# Editing a minibinder against a bacterial thioesterase-like protein

The target was a bacterial fluoroacetyl-CoA-specific thioesterase-like domain-containing protein, or possibly one domain of it.

Target sequence: MTWLVKKEHLASAFGSGLVDVLATPVLVGFCEECARLMVEPRLKEGQKTVGISINLKHLAATPSGMHVTVKAELVKVDKRRLSFRIVVWDEKERVCEAEHERFIIDADRFEQRIKEKAKKARQASSLGFQSSR

Starting minibinder sequence: MESELEKRLRSFLENLEKQFGPLSKKQKKKVKKVLKKAAKNGDGEKNRKAANELYVEIAMEFINQ

Modelled complex:
Amino acid sequence: MTWLVKKEHLASAFGSGLVDVLATPVLVGFCEECARLMVEPRLKEGQKTVGISINLKHLAATPSGMHVTVKAELVKVDKRRLSFRIVVWDEKERVCEAEHERFIIDADRFEQRIKEKAKKARQASSLGFQSSR
Amino acid sequence: MESELEKRLRSFLENLEKQFGPLSKKQKKKVKKVLKKAAKNGDGEKNRKAANELYVEIAMEFINQ
């Protein structure tokens, strides 16, 4: 997959860059999206993936106006765990190497568990206010 | 040349079977067909992509059982 590096993708947009180059967190996002789209369309209805790890080396800087091309390969499957090897190039050189893992989930069941977690956090906070006894 | 193709085929099948268990006869035929086409093509990048698409296809068949 190929992206144009835009102004909103730069390290300066993240408040710490001295040079207007592609920010590492944005590059992480491109790597994840590429891996996700490789496998999610081939899963059963209602299944998706969530990222569980990424190990990324940002080897070279890319300014706005250039393109980055992400090449992901699925290299291992262990039940619901998917392992990817990722390389990224701009027009000049290799700019990134990454290893990424995703996990297959049932979307509805996962969302229900997250909603329940948020509900219990609010209940615990309310009990704290009421626990003056 | 033929022994080189047979070596690549054996390696690819061994990797798949290590991860997923025994492949069906149909799955083995599919692997052989794709790798034979790739061996005739001189474009290494195209061949790498085709091999990974094949790996993804076989992997999804096992996941979706």

Binding was never measured, and every structure and outcome described here is a computed prediction.

## Arginine in place of Ile63

With arginine in place of Ile63 in binder helix 3, the mutant ranked lower than the starting design, which served as the reference. Isoleucine had rested against the target's Val77 and Ile104, whereas the mutant could not be placed reliably on the target. A long, charged side chain probably suited these nonpolar neighbors poorly.

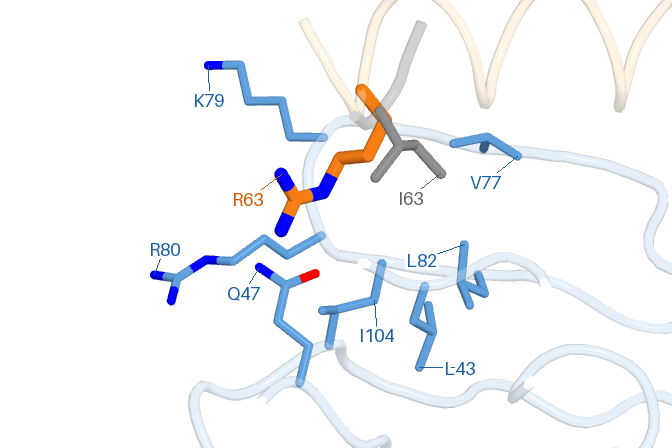
Arginine (orange) in place of binder Ile63 (gray), with target residues in blue, including Val77, Leu82 and Ile104. Only one of the repeated predictions is pictured each time, with dashes for its possible hydrogen bonds; some don't hold up in repeat predictions, and the text doesn't count them.

## Threonine in place of Val56

The predicted effect of threonine in place of Val56, in binder helix 3, was negative. Valine had packed against the target's Met38, Arg42 and Leu74, and the mutant gave no dependable binding mode. Threonine has nearly the same shape but exchanges a methyl for a hydroxyl, which suggested that this spot disfavored polarity.

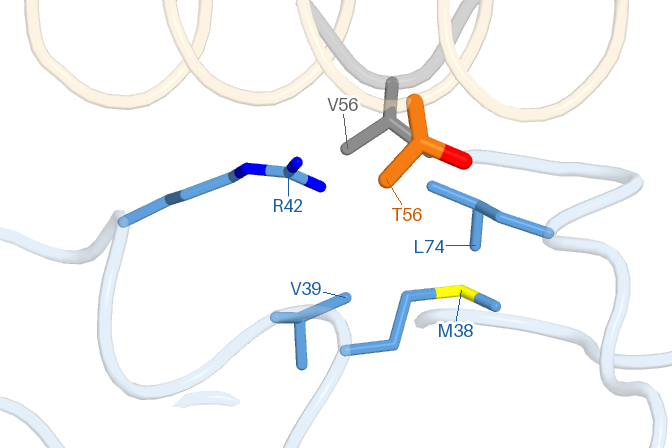
Threonine in place of binder Val56, with target Met38, Val39, Arg42 and Leu74.

## Tryptophan in place of Arg48

Tryptophan in place of Arg48, in binder helix 3, ranked higher, and this mutant became the reference. Arginine had lain against the target's Glu73 and formed a salt bridge with it, while tryptophan only grazed it.

Elsewhere, binder Arg8 took up a salt bridge with Glu73, despite coming near the positive target Arg85, and binder Phe12 gained packing against target Val75. The benefit may have come from these helix 1 contacts more than from the indole ring itself.

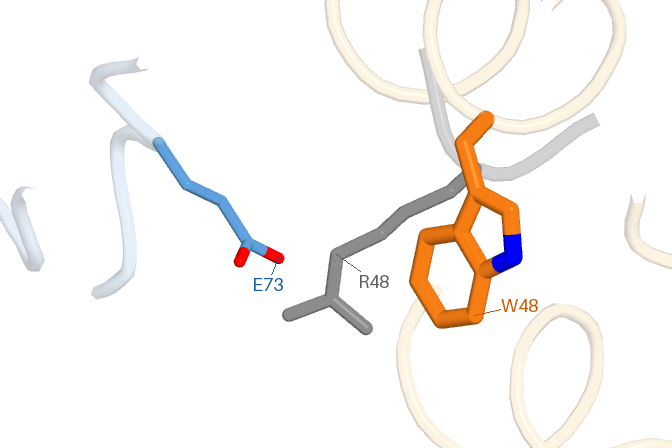
Tryptophan in place of binder Arg48, with target Glu73.

## Aspartate in place of Glu45

Aspartate in place of Glu45, in binder helix 3, left the ranking essentially unchanged and was not carried forward. Both acids formed a salt bridge with the target's Lys71, whose flexible side chain could presumably accommodate the shorter partner.

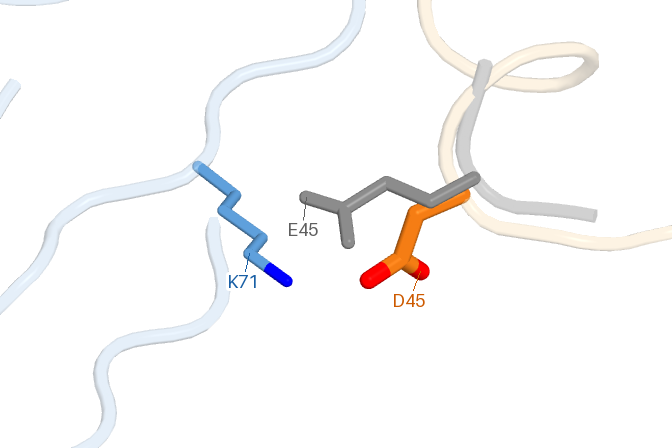
Aspartate in place of binder Glu45, with target Lys71.

## Isoleucine in place of Phe12, valine in place of Glu45, aspartate in place of Gln65

This mutant carried isoleucine in place of Phe12 in helix 1, valine in place of Glu45 in helix 3 and aspartate in place of Gln65 at the binder's tail. It ranked far worse. On the target, Phe12 had covered the strand from Leu74 to Val77, Glu45 had paired with Lys71, and Gln65 had brushed Lys44. No trustworthy complex emerged. Losing both the aromatic ring and the salt bridge was a plausible cause, but the edits could not be separated.

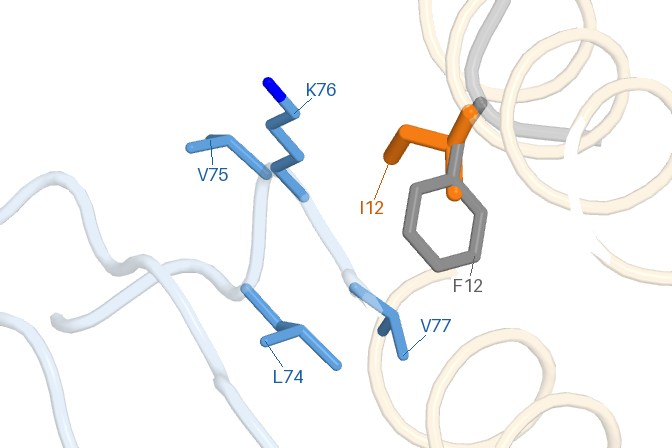
Isoleucine in place of binder Phe12, with target Leu74, Val75, Lys76 and Val77.

## Lysine in place of Gln19

Lysine in place of Gln19, in binder helix 1, was predicted to diminish binding sharply. Glutamine had hydrogen-bonded to the target backbone at Val77 and Lys79, and the mutant's placement was uncertain. Lysine probably could not reproduce the amide's bonding geometry, and it would have brought positive charge toward the target's Lys76 and Lys79.

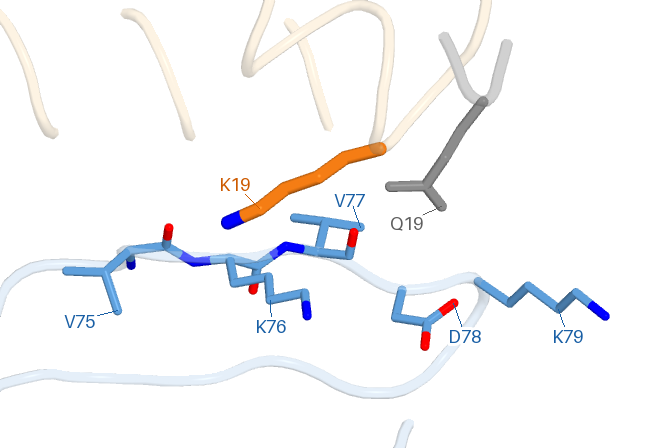
Lysine in place of binder Gln19, overlaid on the reference pose, with target Val75 through Lys79.

## Tryptophan in place of Phe20 and Val56, glutamine in place of Met60

Tryptophan in place of Phe20 in binder helix 1 was combined with tryptophan in place of Val56 and glutamine in place of Met60 in helix 3. By the model, the mutant was much less likely to bind. Phe20 had only skimmed target Val77, but Val56 had sat against target Met38, Arg42 and Leu74, and Met60 against target Val39, Arg42, Leu43 and Leu82. The mutant found no convincing pose. Crowding at position 56 or polarity at position 60 could have contributed, though none of the edits was tested alone.

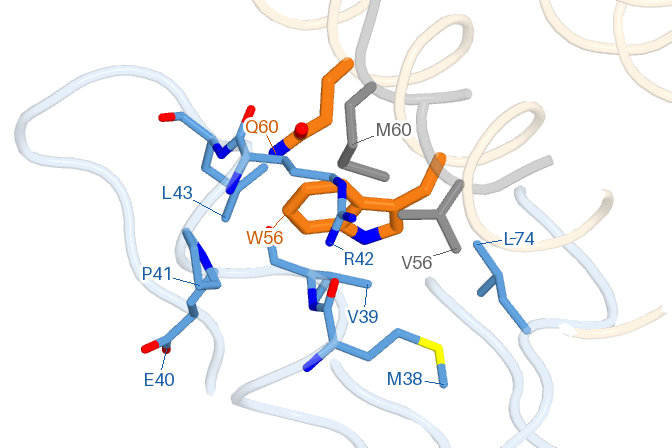
Tryptophan in place of binder Val56 and glutamine in place of Met60, overlaid on the reference pose, with target Met38 through Leu43 and Leu74.

## Arginine in place of Phe12

Arginine in place of Phe12, in binder helix 1, was predicted to boost binding greatly, and the mutant became the reference. Phenylalanine had lain along the target strand from Leu74 to Val77. Arginine kept only the Val75 packing but added a salt bridge to target Glu73, which apparently outweighed the nearby like charge of target Arg85. In helix 3, binder Asn64 also gained packing against target Leu43 and a hydrogen bond to the backbone of Lys44.

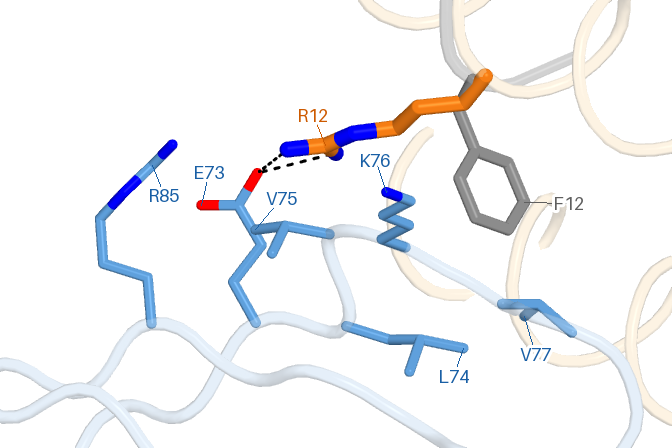
Arginine in place of binder Phe12, with target Glu73 through Val77 and Arg85.

## Phenylalanine in place of Tyr55, valine in place of Glu57, methionine in place of Ile63

Binder helix 3 received phenylalanine in place of Tyr55, valine in place of Glu57 and methionine in place of Ile63. The predicted effect was strongly negative. Phe55 kept tyrosine's contact with target Leu74 but not with Val75. Val57 leaned on target Arg42, which glutamate had hardly reached, and Met63 touched target Val77 in addition to Ile104.

Binder Arg12 gained a hydrogen bond to the target's Leu74 backbone. However, binder Met60 lost target Val39, and Asn64 lost its Leu43 packing and its bond to the Lys44 backbone. The end of helix 3 may have seated less well, but no single edit could be blamed.

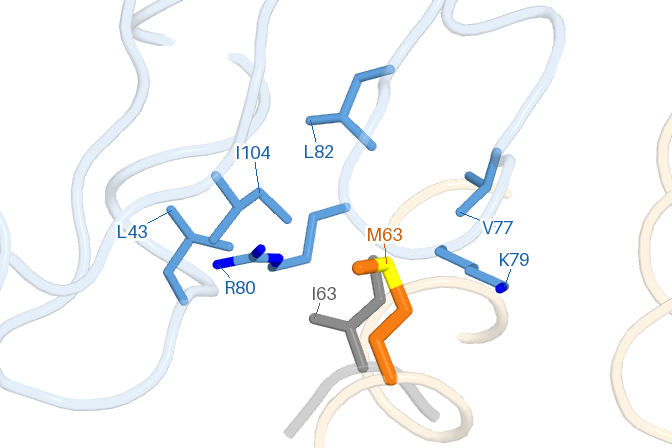
Methionine in place of binder Ile63, with target residues including Leu43, Val77 and Ile104.

## Glutamate in place of Asn64

The mutant with glutamate in place of Asn64, at the end of binder helix 3, ranked lower. Asparagine had hydrogen-bonded to the target backbone at Arg42 and Lys44 and nestled against Leu43 and Lys44. Glutamate retained only the Lys44 packing, and the salt bridge from binder Glu45 to target Lys71 also disappeared. A carboxylate cannot donate hydrogen bonds to backbone carbonyls, which likely contributed.

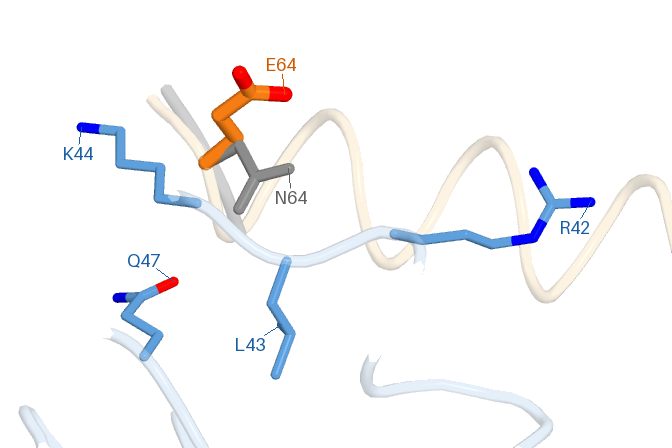
Glutamate in place of binder Asn64, with target Arg42, Leu43, Lys44 and Gln47.

## Tyrosine in place of Leu16, Gln19 and Met60

With tyrosine in place of Leu16 and Gln19 in binder helix 1 and of Met60 in helix 3, the mutant ranked far lower. Leu16 had contacted target Val77, Gln19 had bonded to the backbone of Val77 and Lys79, and Met60 had occupied the patch around target Val39 and Leu82. The model could not settle on a bound arrangement. The bulky rings may not have fitted, though their separate effects were unknown.

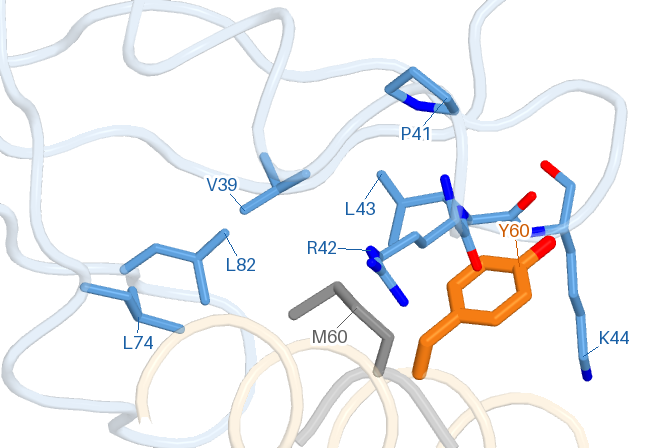
Tyrosine in place of binder Met60, overlaid on the reference pose, with target residues including Val39, Arg42, Leu43 and Leu82.

## Valine in place of Ala59

Valine in place of Ala59, in binder helix 3, made binding less likely according to the model. Alanine had scarcely met the target's Leu74 and Val77, and valine pressed against both. Yet binder Leu16 lost its Val77 contact, and Asn64 lost its packing against target Leu43 and its bond to the Lys44 backbone. The extra bulk seemed to prop neighboring residues away from the target.

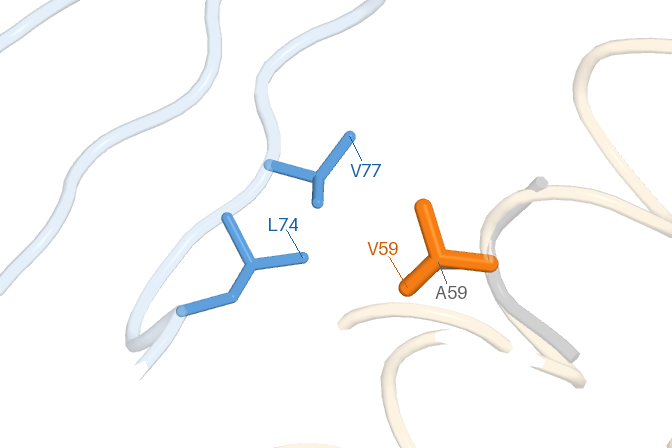
Valine in place of binder Ala59, with target Leu74 and Val77.

## Tyrosine in place of Arg8, lysine in place of Arg12, serine in place of Asn64

Tyrosine in place of Arg8 and lysine in place of Arg12 in binder helix 1, together with serine in place of Asn64 in helix 3, ranked much worse. Both arginines had formed salt bridges with target Glu73. Tyr8 merely brushed that acid, and Lys12 bonded to the target's Val75 backbone instead. Ser64 made only faint contact with target Arg42, Leu43 and Lys44, without asparagine's hydrogen bonds. The lost salt bridges may have mattered, but their share was not isolated.

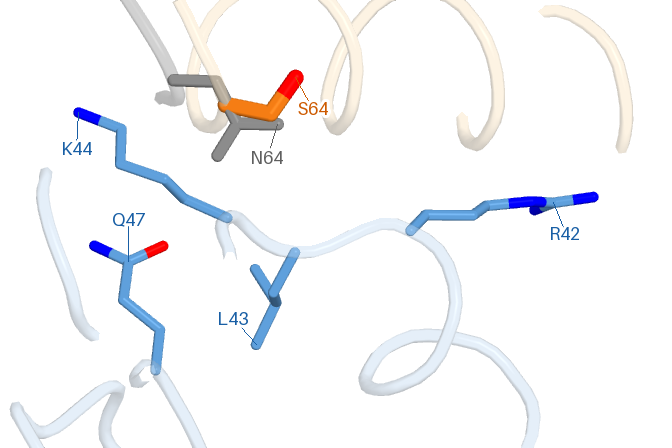
Serine in place of binder Asn64, with target Arg42, Leu43, Lys44 and Gln47.

## Lysine in place of Leu16

For lysine in place of Leu16, in binder helix 1, the predicted effect was large and negative. Leucine had packed against target Val77, whereas lysine held no consistent contact, probably because its charge suited that nonpolar spot poorly. Binder Gln19 lost its bond to target Lys79, and Val56 and Asn64 lost packing against target Arg42 and Leu43, respectively. New contacts from binder Arg12, Glu57 and Ile63 to target Leu74, Arg42 and Val77 did not compensate.

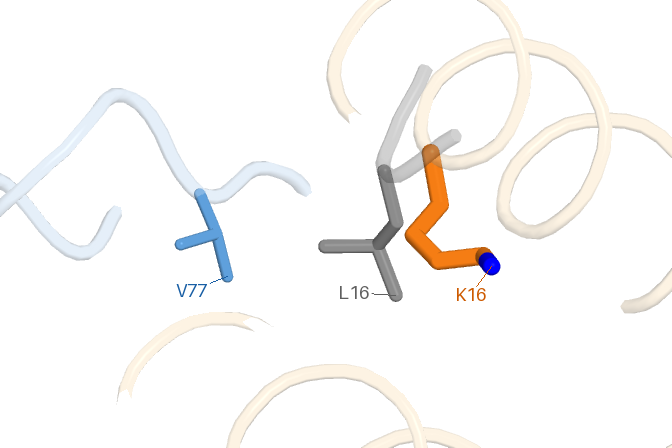
Lysine in place of binder Leu16, with target Val77.

## Valine in place of Leu13 and Ile63, serine in place of Asn64

Valine in place of Leu13 in binder helix 1 came with valine in place of Ile63 and serine in place of Asn64 in helix 3. The mutant ranked better and became the reference. Position 13 had no lasting target contact before or after, and Val63 preserved the packing against target Ile104. Ser64 gave up the bond to target Arg42 but kept the Leu43 packing and the Lys44 hydrogen bonds, and added a bond to target Gln47. Binder Arg12 lost its packing against target Val75, and Glu45 its salt bridge with Lys71.

Smaller side chains may have let the helix end fit the target loop better. Serine had made little contact in the earlier combination, so its role appeared to depend on the accompanying edits.

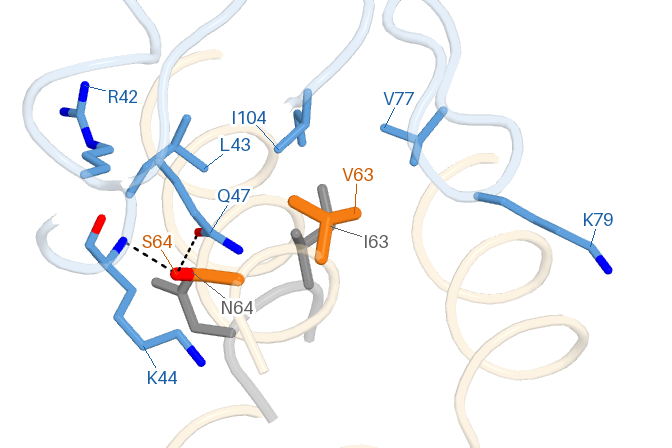
Serine in place of binder Asn64 and valine in place of Ile63, with target residues including Leu43, Lys44, Gln47 and Ile104.

## Tyrosine in place of Val56

Tyrosine in place of Val56, in binder helix 3, was predicted to diminish binding severely. Tyrosine kept valine's contacts with target Met38 and Leu74, reached Arg42 and hydrogen-bonded to the Met38 backbone. Binder Arg12 also gained a bond to the Leu74 backbone. However, binder Met60 lost target Leu82, and Ser64 lost its bonds to target Gln47 and the Lys44 backbone. The large ring probably displaced the end of the helix.

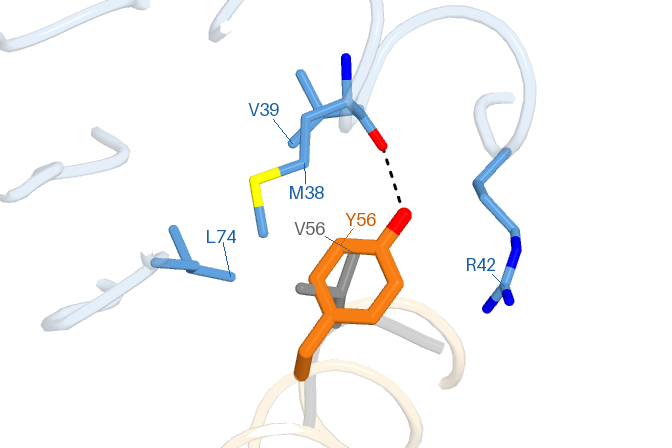
Tyrosine in place of binder Val56, with target Met38, Val39, Arg42 and Leu74.

## The resulting design and the target's preferences

The best design carried arginine in place of Phe12, valine in place of Leu13, tryptophan in place of Arg48, valine in place of Ile63 and serine in place of Asn64. It ranked far higher than the starting design, and its interface was predicted with confidence.

Final sequence: MESELEKRLRSRVENLEKQFGPLSKKQKKKVKKVLKKAAKNGDGEKNWKAANELYVEIAMEFVSQ

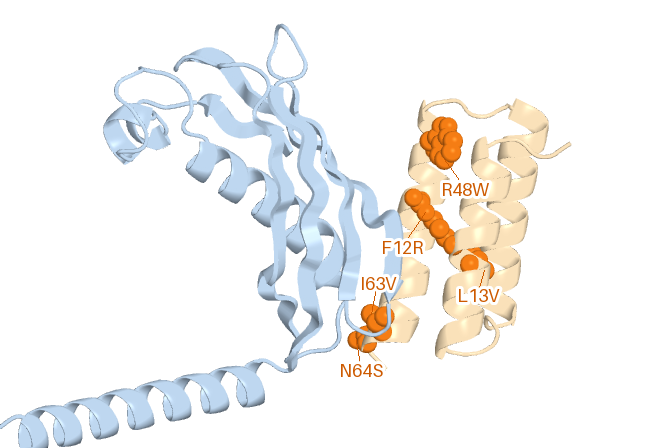
The whole final complex, with the target pale blue, the binder pale orange and the side chains that differ from the start as orange spheres.

On binder helix 1, the predictions favored arginines at positions 8 and 12 to pair with target Glu73, nonpolar Leu16 and Phe20 against target Val77, and the Gln19 amide for the backbone of Val77 and Lys79.

On helix 3, they favored a compact nonpolar face: Val56 against target Met38 and Leu74, a small Ala59, flexible Met60 among target Val39, Arg42, Leu43 and Leu82, and valine or isoleucine at position 63 against target Ile104. Binder Asn52 and Tyr55 added packing against target Glu73 and Leu74. Position 64 suited a small, neutral hydrogen-bonding residue beside the target's Lys44 loop. Tryptophan was preferred to arginine at position 48, perhaps indirectly, while the salt bridge from position 45 appeared dispensable.

The predictions disfavored positive charge at binder positions 16, 19 and 63, glutamate at 64, polarity at 56, and added bulk at 56 or 59. Larger side chains at those last two sites could gain local contacts and still rank lower, with contacts lost at the end of helix 3.